What is the target? It is a DUF4649 family protein from Streptococcus thoraltensis, and the sequence shown may be one domain of it.

Target sequence: MLIITYLNDVKQEKEISYESYDAYRQAQMACMVGISDHFPVIKVLYKGEEIDYSGNFGNLFYALDKKI

Where does the antibody sit? The site joins two helical stretches, R25 to A30 and G58 to D65, through the loop from C31 to F39, with Y6, D9, K14 and I16 at its edge. It offers greasy surface (M29, M32, I35, F39, F61, Y62), acidic residues (D9, D37, D65), basic ones (K14, R25) and exposed backbone along the loop.

What is the starting binder? It is an antibody Fv, a paired heavy-chain and light-chain variable region. Residues are counted straight along each chain shown, so the numbers may differ from standard antibody schemes.

Starting design: VH: EVQLVESGGGLVQPGGSLRLSCAASGYSLYRKHVHWVRQAPGKGLEWVGMIFPYFGFTRFNPNFKDRFTISADTSKNTAYLQMNSLRAEDTAVYYCATKSSSTRTFDYWGQGTLVTVSS VL: DIQMTQSPSSLSASVGDRVTITCKSSQSLYSKDVEVNFLAWYQQKPGKAPKLLIYWASRLQSGVPSRFSGSGSGTDFTLTISSLQPEDFATYYCQQGVTLPLTFGQGTKVEIK

Predicted starting complex, target first:
């Protein structure tokens, strides 16, 4: 389970979850995400553990590729 | 300014091969999804396939099974559509485009290149 | 695969007319995860690439005139041009963004009467 908390364009906290890291990768690689790349990421949980990340939604993809 | 320019279209005989190019400027293709969409004369739009150059990841419309491949050369900032075993029904204008992940729409398009398959 | 069906296939209209075009999908385009419908509308003029008009069923793309509007949810969607202008004579396509292969409606040609 990968859970990403981000701020949308009106600065509301929103959450999206993926059943696995592979599901997240497939969505990103196929350009089928639905969330703007520039939205700030607040928190990233992977298998219940917080991942240290600061940045936007788009760059998270490349950061997780290096960590997972 | 983001620009996409297709090239390599022309007249080819049935059974032939052709490679189309999509040269990008104003941004790097490396972290951008490049899609190919075609339009037969007087017909609608058909998604051909895509590449994500960062991982070399590709997907294709099953209608083109094993006849088309997509590649990229990031040093030239160019994506390619290799078309083999061409048929008359492949006659179309071929567009390359970028897709927005957030809206899942094609936001930048090239002007297209015409491929005519005829004997 | 998600099939997209547009109606009508063509229509004739005069400048100033209100024009509506419908698009029906074989499956729901609503995403609970992001709370939008992944339905887009494009305009295409002869010899030109398509131009994005509307995304998420109802949001106008930057630079698109406000006479264009989109509505609908789930499987039924509508593009409306409130007062047709001379530059609006074109072919219009809907597109689903839910699953690969991405699919388009067959197009609606809007012609001058």
């Amino acid at each position: 389970m990968l859970i990403i908390t981000y701020l949308n364009d009106v600065k509301q906290e929103k959450e999206i979850s993926y059943e696995s890291y592979d599901a997240y990768r497939q969505a990103q690689m196929a350009c089928m995400v639905g969330i703007s790349d520039h939205f700030p990421v607040i928190k990233v949980l992977y298998k219940g553990e917080e991942i240290d990340y600061s940045g936007n939604f788009g760059n998270l993809f490349y950061a997780l590729d290096k960590k997972i | 300014e983001v620009q996409l320019v297709e090239s390599g279209g022309g007249l080819v005989q049935p059974g032939g091969s052709l490679r189309l190019s999509c040269a990008a400027s104003g941004y790097s293709l490396y972290r951008k999804h490049v899609h190919w969409v075609r339009q037969a004369p007087g017909k609608g739009l058909e998604w051909v396939g895509m590449i994500f150059p960062y991982f070399g990841f590709t997907r294709f419309n099953p209608n083109f099974k094993d006849r088309f491949t997509i590649s990229a050369d990031t040093s030239k900032n160019t994506a390619y559509l290799q078309m083999n075993s061409l048929r008359a029904e492949d006659t179309a204008v071929y567009y390359c485009a970028t897709k927005s992940s957030s809206t899942r729409t094609f936001d930048y398009w090239g002007q297209g290149t015409l491929v005519t398959v005829s004997s | 695969d998600i099939q997209m069906t547009q109606s009508p296939s063509s229509l004739s209209a005069s400048v100033g007319d209100r024009v509506t075009i419908t698009c029906k999908s074989s499956q729901s385009l609503y995403s609970k995860d992001v709370e939008v419908n992944f339905l887009a509308w494009y305009q295409q003029k002869p010899g030109k690439a398509p131009k994005l008009l509307i995304y998420w069923a109802s949001r106008l793309q930057s630079g698109v005139p406000s006479r264009f509007s989109g509505s609908g949810s789930g499987t039924d969607f509508t593009l409306t041009i409130s007062s047709l202008q001379p530059e609006d004579f074109a072919t219009y396509y809907c597109q689903q963004g839910v699953t690969l292969p991405l699919t388009f409606g067959q197009g609606t040609k809007v012609e001058i009467k």

How does it hold on? Heavy-chain CDR-H2 lays F52, F55 and F57 over the helices, while CDR-H1 and CDR-H3 reach the backbone of the loop through H33, K99 and R104. The light-chain adds a salt bridge from E35 to target K14 and packing from F38 and L102.

How are the designs judged? Both the structures and the verdicts on binding are computed, the verdicts being read from predicted interfaces; nothing here is measured in a laboratory.

## Round 1: heavy-chain S102W

What happens when the small serine at the tip of CDR-H3 becomes a tryptophan? With S102W, predicted binding is essentially unchanged, so the parent sequence remains the starting design. S102 rests on target I35 and S36; W102 keeps both and adds F39. Elsewhere, the light-chain E35 salt bridge with K14 disappears. The added aromatic contact and the lost charge pair may offset each other.

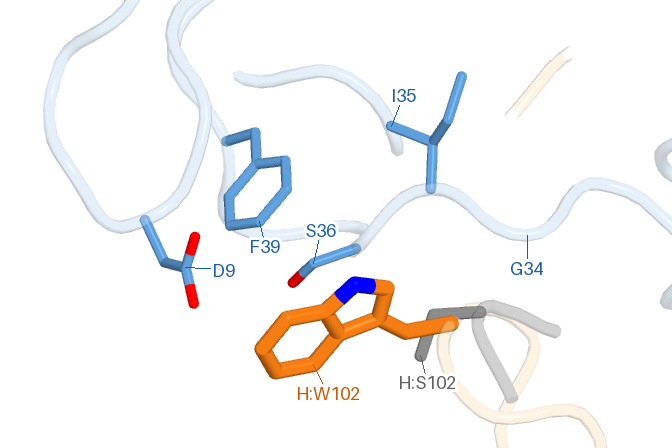
Heavy-chain S102W near target D9, G34, I35, S36 and F39, with the old side chain in gray, the new one in orange and the target's residues in blue. Only one of the repeated predictions is pictured each time, with dashes for its possible hydrogen bonds; the discussion ignores those that don't recur across predictions.

## Round 2: heavy-chain S101N

Can a longer polar side chain do more than serine next door in CDR-H3? S101N is predicted to bind about as well as the parent sequence, and it is not carried forward. S101 touches C31, bonds to the backbone of V33 and pairs backbone to backbone with G34. N101 keeps all of this and adds a hydrogen bond to Q28 and packing on V33. Meanwhile light-chain V34 leaves I35 and L102 leaves M32, losses that may cancel the gain.

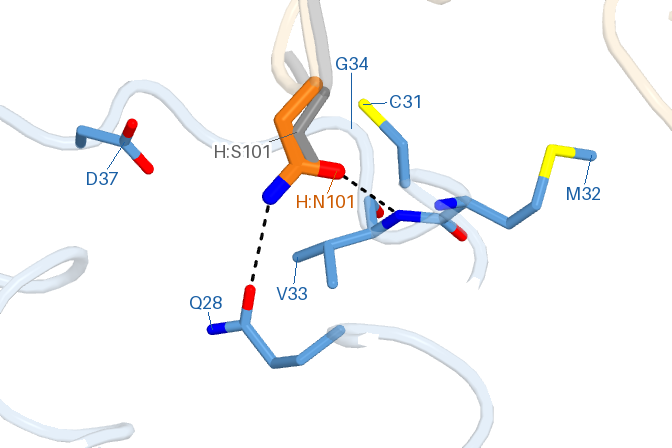
Heavy-chain S101N near target Q28, C31, M32, V33, G34 and D37.

## Round 3: heavy-chain F55K

What if one of the CDR-H2 aromatics becomes a lysine? F55K is predicted to bind more tightly, and it joins the parent sequence. F55 packs on M29, F61 and D65. K55 gives up that packing for a salt bridge with D65, although it also sits near the like charge of R25. Neighboring Y54 now reaches F61 and D65 as well. The likely reason is charge: a basic side chain suits acidic D65 better than a greasy one does.

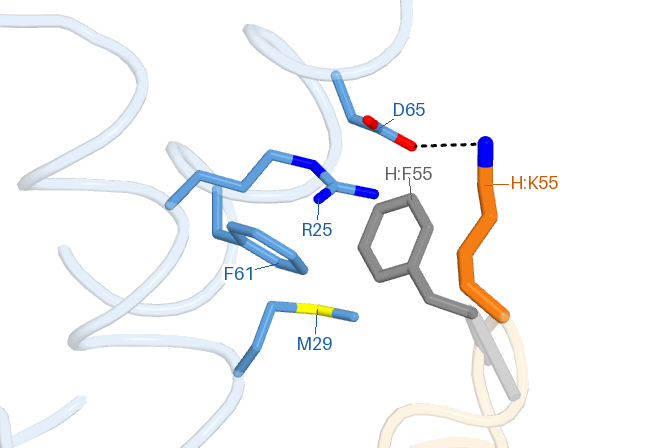
Heavy-chain F55K near target R25, M29, F61 and D65.

## Round 4: heavy-chain F52L and Y54T

How much do the two aromatics beside K55 matter when both are trimmed, as F52L and Y54T? The pair is predicted to impair binding, so the parent sequence keeps F52 and Y54. F52 packs on M29 and F61, but L52 holds only M29. Y54 touches F61, Y62 and D65 and hydrogen-bonds to D65, whereas T54 keeps only Y62. K55 gains contact with F61, which does not make up the difference. Smaller side chains probably cover less of this greasy patch, but the round cannot say which change costs more.

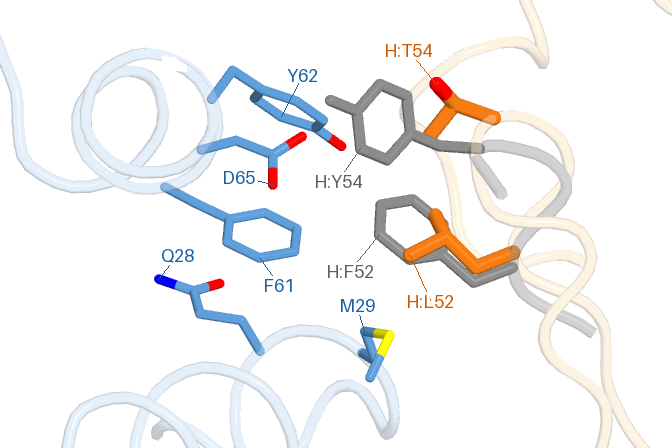
Heavy-chain F52L and Y54T near target Q28, M29, F61, Y62 and D65.

## Round 5: heavy-chain S100D and S102W

Does W102 behave differently when S100D comes with it and K55 is already in place? For S100D with S102W, the modelled interface improves, and both changes enter the parent sequence. Residue 100 has only a marginal contact with C31, as serine or as aspartate. S102 packs on I35 and S36, while W102 also covers D9 and F39. The wider aromatic contact may help, but S102W alone made no difference in the starting design, and S100D is not tested alone, so the credit stays shared.

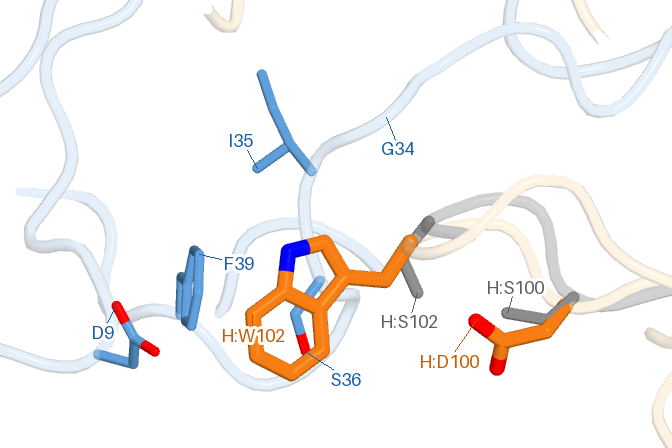
Heavy-chain S102W and S100D near target D9, G34, I35, S36 and F39.

## Round 6: heavy-chain S101M

Would a greasy side chain suit position 101, between D100 and W102? S101M is predicted to bind more weakly, and the parent sequence keeps S101. In this parent, S101 hydrogen-bonds to D37 and pairs backbone to backbone with G34. M101 retains the G34 pairing and packs on C31 and V33, but loses D37. The light-chain E35 salt bridge with K14 returns without rescuing the result. Methionine's side chain is nonpolar, so it probably leaves acidic D37 without a partner.

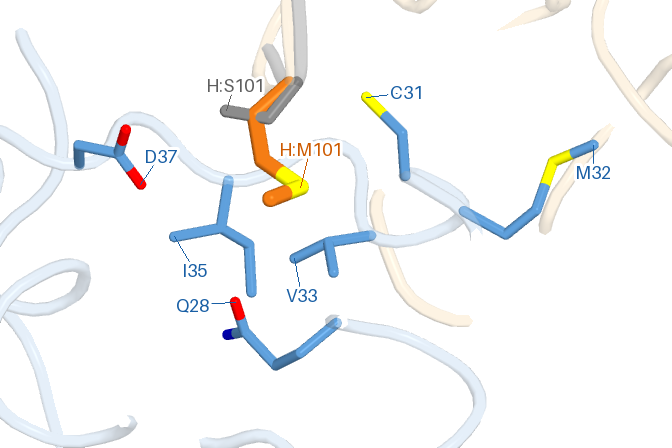
Heavy-chain S101M near target Q28, C31, M32, V33, I35 and D37.

## Round 7: heavy-chain H33W and R104N

What follows when two residues that grip the loop's backbone change together, as H33W and R104N? Predicted binding is greatly reduced, and the parent sequence stays as it is. H33, in CDR-H1, hydrogen-bonds to the backbone of Q28 and M29 and packs on C31. R104, in CDR-H3, bonds to the backbone of M32 and V33 and packs on M32. The model gives no reliable placement for the double variant, so its contacts cannot explain the drop or divide the blame.

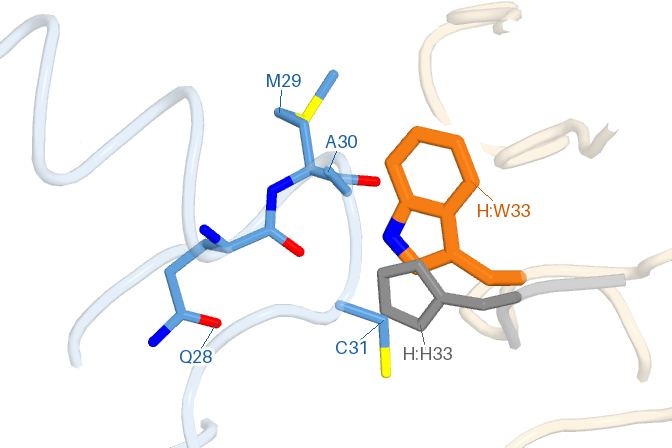
Heavy-chain H33W laid onto the earlier design's pose, near target Q28, M29, A30 and C31.

## Round 8: heavy-chain K99L

Does position 99 in CDR-H3 need its positive charge? K99L leaves predicted binding about where it was, and the parent sequence retains K99. K99 hydrogen-bonds to the backbone of C31 and packs on that residue; L99 keeps only the packing. The S101 bond to D37 also goes, while light-chain L102 gains M32. Packing on C31 may be enough here, with the lysine's polar contact adding little.

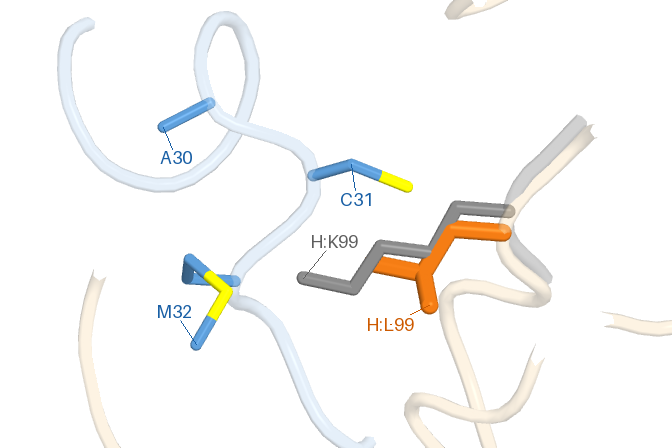
Heavy-chain K99L near target A30, C31 and M32.

## Round 9: heavy-chain H33R

Can arginine stand in for histidine at position 33? H33R is computed to be neither clearly favorable nor unfavorable, and H33 stays in the parent sequence. H33 bonds to the backbone of Q28 and M29 and packs on C31. R33 keeps the Q28 bond and the C31 packing but drops M29. Since arginine is also polar, it can probably preserve enough of this grip.

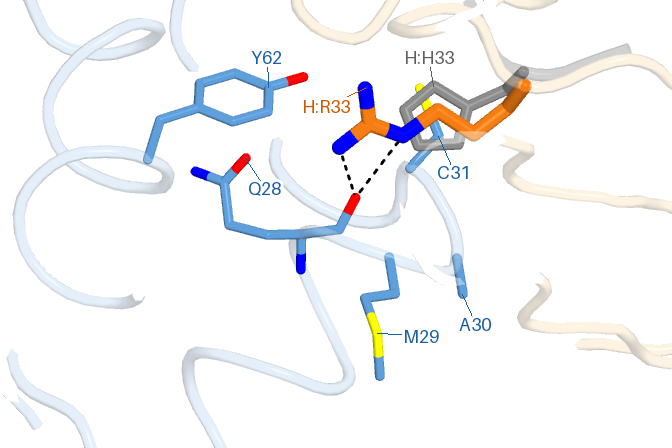
Heavy-chain H33R near target Q28, M29, A30, C31 and Y62.

## Round 10: heavy-chain R31I and R59N

What do the two arginines at the edge of the site contribute, when R31I and R59N are made together? The double change is computed to be unfavorable, so both arginines remain. R31, in CDR-H1, packs on Y62, and I31 does too. R59, in CDR-H2, hydrogen-bonds to Q26, but N59 finds no steady contact. The shorter asparagine may fall short of Q26, yet the paired test cannot pin the loss on it.

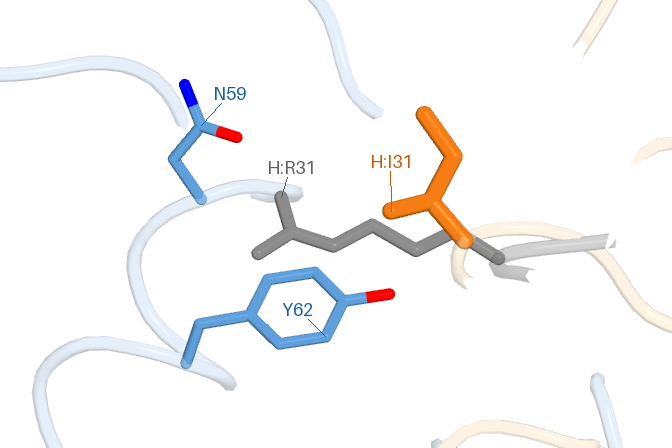
Heavy-chain R31I near target N59 and Y62.

## Round 11: heavy-chain W102S

With D100 and K55 in place, what does returning position 102 to serine do? W102S is predicted to impair binding, and W102 stays in the parent sequence. W102 packs on D9, I35, S36 and F39; S102 keeps only I35 and S36. The S101 bond to D37 is lost too, while light-chain E35 regains K14. The large aromatic side chain probably earns its place by covering more surface, though its neutral result in the starting design shows that the benefit depends on the surroundings.

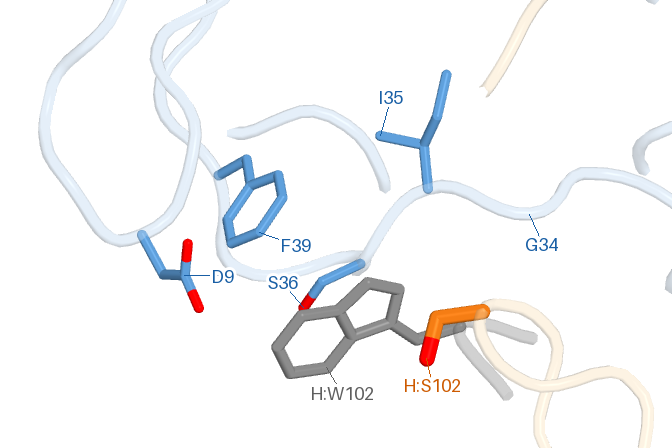
Heavy-chain W102S near target D9, G34, I35, S36 and F39.

## Round 12: heavy-chain F52Y and light-chain L100V

Do two conservative-looking changes, F52Y in the heavy-chain and L100V in the light-chain, preserve the fit? Together they are predicted to bind far more weakly, and neither is kept. F52 packs on M29 and Y62 from CDR-H2, and L100 packs on M32 from CDR-L3. The variant has no trustworthy modelled placement, so the contacts do not show why it fares badly or which change is responsible.

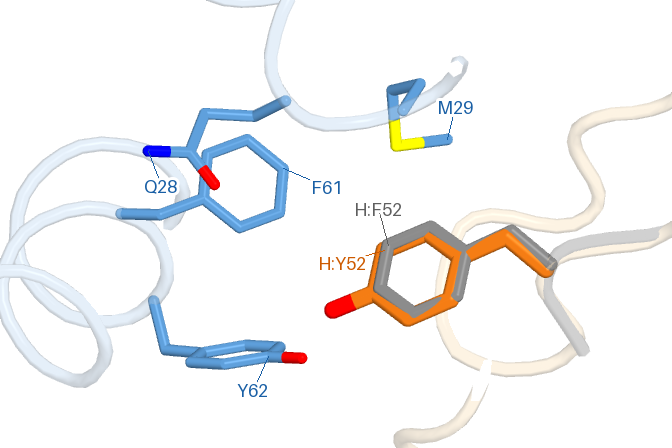
Heavy-chain F52Y laid onto the earlier design's pose, near target Q28, M29, F61 and Y62.

## Round 13: light-chain F38K and T99I

What if the light-chain swaps an aromatic for a charge with F38K, and a polar residue for a greasy one with T99I? The modelled interface deteriorates sharply, and the parent sequence keeps F38 and T99. F38, in CDR-L1, packs on G34, whereas K38 moves to M32 and V33. T99, in CDR-L3, only grazes M32, and I99 only grazes A30. The whole binder shifts, and H33 loses its bond to the M29 backbone and its packing on C31. A charged lysine may suit this largely nonpolar spot poorly, but the two changes are not separated.

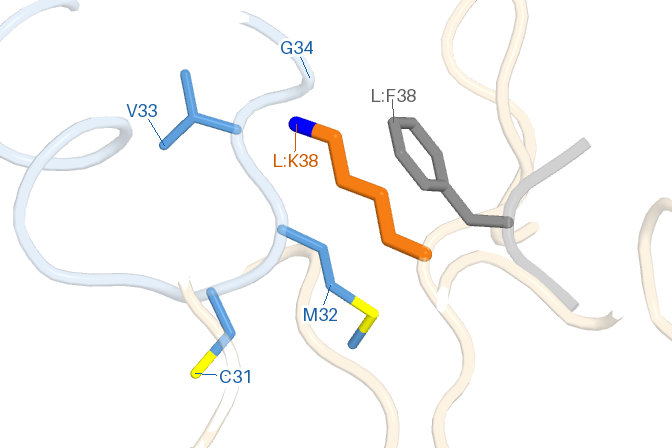
Light-chain F38K near target C31, M32, V33 and G34.

## Round 14: heavy-chain S101R

How does a long, positively charged side chain fare at position 101? S101R is predicted to improve binding, and it enters the parent sequence. S101 has a hydrogen bond to D37 and the backbone pairing with G34. R101 keeps that pairing, forms a salt bridge with D37, bonds to Q28 and packs on C31. R104 loses its bond to the M32 backbone, while light-chain E35 regains K14. Opposite charges offer the likeliest reason: arginine answers D37 in a way that neither asparagine nor methionine can.

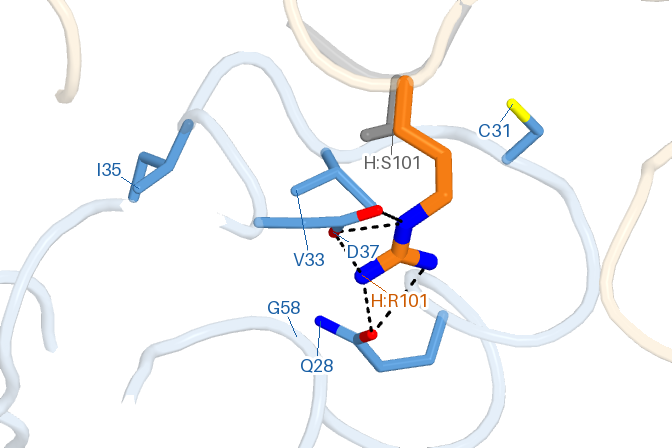
Heavy-chain S101R near target Q28, C31, V33, I35, D37 and G58.

## Round 15: heavy-chain H33M

Can a flexible, greasy residue replace H33? With H33M, predicted binding is much reduced, and H33 stays. H33 bonds to the backbone of Q28 and M29 and packs on C31. M33 packs on M29 and C31 but makes neither bond. R101 picks up the Q28 backbone and R104 regains that of M32, yet K14 loses its light-chain partner. Methionine's nonpolar side chain probably cannot replace the polar grip, which R33 partly kept.

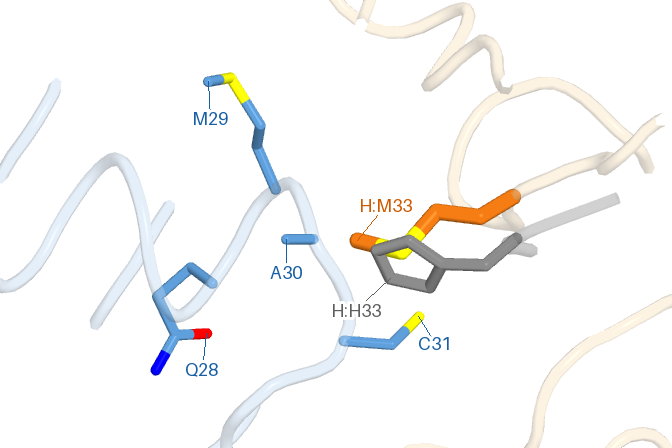
Heavy-chain H33M near target Q28, M29, A30 and C31.

## The final design

Which sequence comes out best overall? It is the parent sequence after S101R, which differs from the start by F55K, S100D, S101R and S102W, all in the heavy-chain. It is predicted to bind much more tightly than the starting design, through an interface modelled with moderate confidence.

Final design: VH: EVQLVESGGGLVQPGGSLRLSCAASGYSLYRKHVHWVRQAPGKGLEWVGMIFPYKGFTRFNPNFKDRFTISADTSKNTAYLQMNSLRAEDTAVYYCATKDRWTRTFDYWGQGTLVTVSS VL: DIQMTQSPSSLSASVGDRVTITCKSSQSLYSKDVEVNFLAWYQQKPGKAPKLLIYWASRLQSGVPSRFSGSGSGTDFTLTISSLQPEDFATYYCQQGVTLPLTFGQGTKVEIK

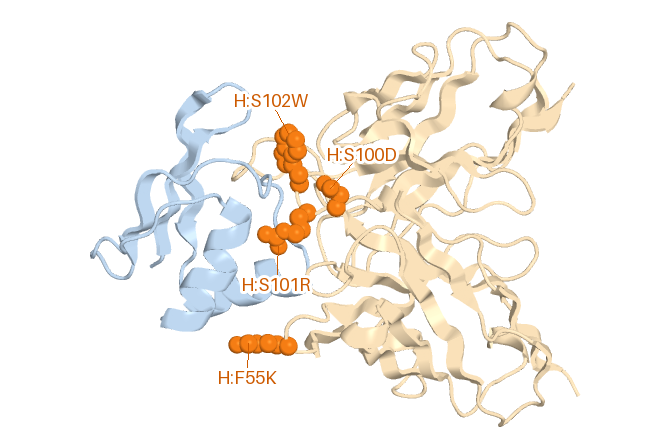
The whole final complex, with the target in pale blue, the binder in pale orange and the side chains that differ from the start as orange spheres.

## What this target wants from a binder

Where do the predictions favor charge? They favor basic side chains facing the target's acids: heavy-chain K55 toward D65 and R101 toward D37. At position 101, asparagine is neutral and methionine is worse, so a greasy residue is best avoided there.

Where do they favor aromatics? W102 suits the patch formed by D9, I35, S36 and F39, but its benefit appears only in the later setting, and the share owed to D100 is unknown. F52 and Y54 on the helices, and light-chain F38 by G34, also look worth keeping. That advice is more tentative, because every change to them came with another.

What should hold the loop's backbone? Position 33 favors a polar side chain that can hydrogen-bond: histidine and arginine are predicted to be about equal, while methionine is much worse. Tryptophan was tried only alongside R104N, so neither that change nor the value of R104 is settled. Position 99 is more forgiving, accepting lysine or leucine.

What else calls for caution? R31 and R59 are safer kept, as are light-chain L100 and T99, though none was tested alone. Overall, the predictions favor matching the acids with basic residues, keeping broad aromatic cover and preserving the polar grip on the loop.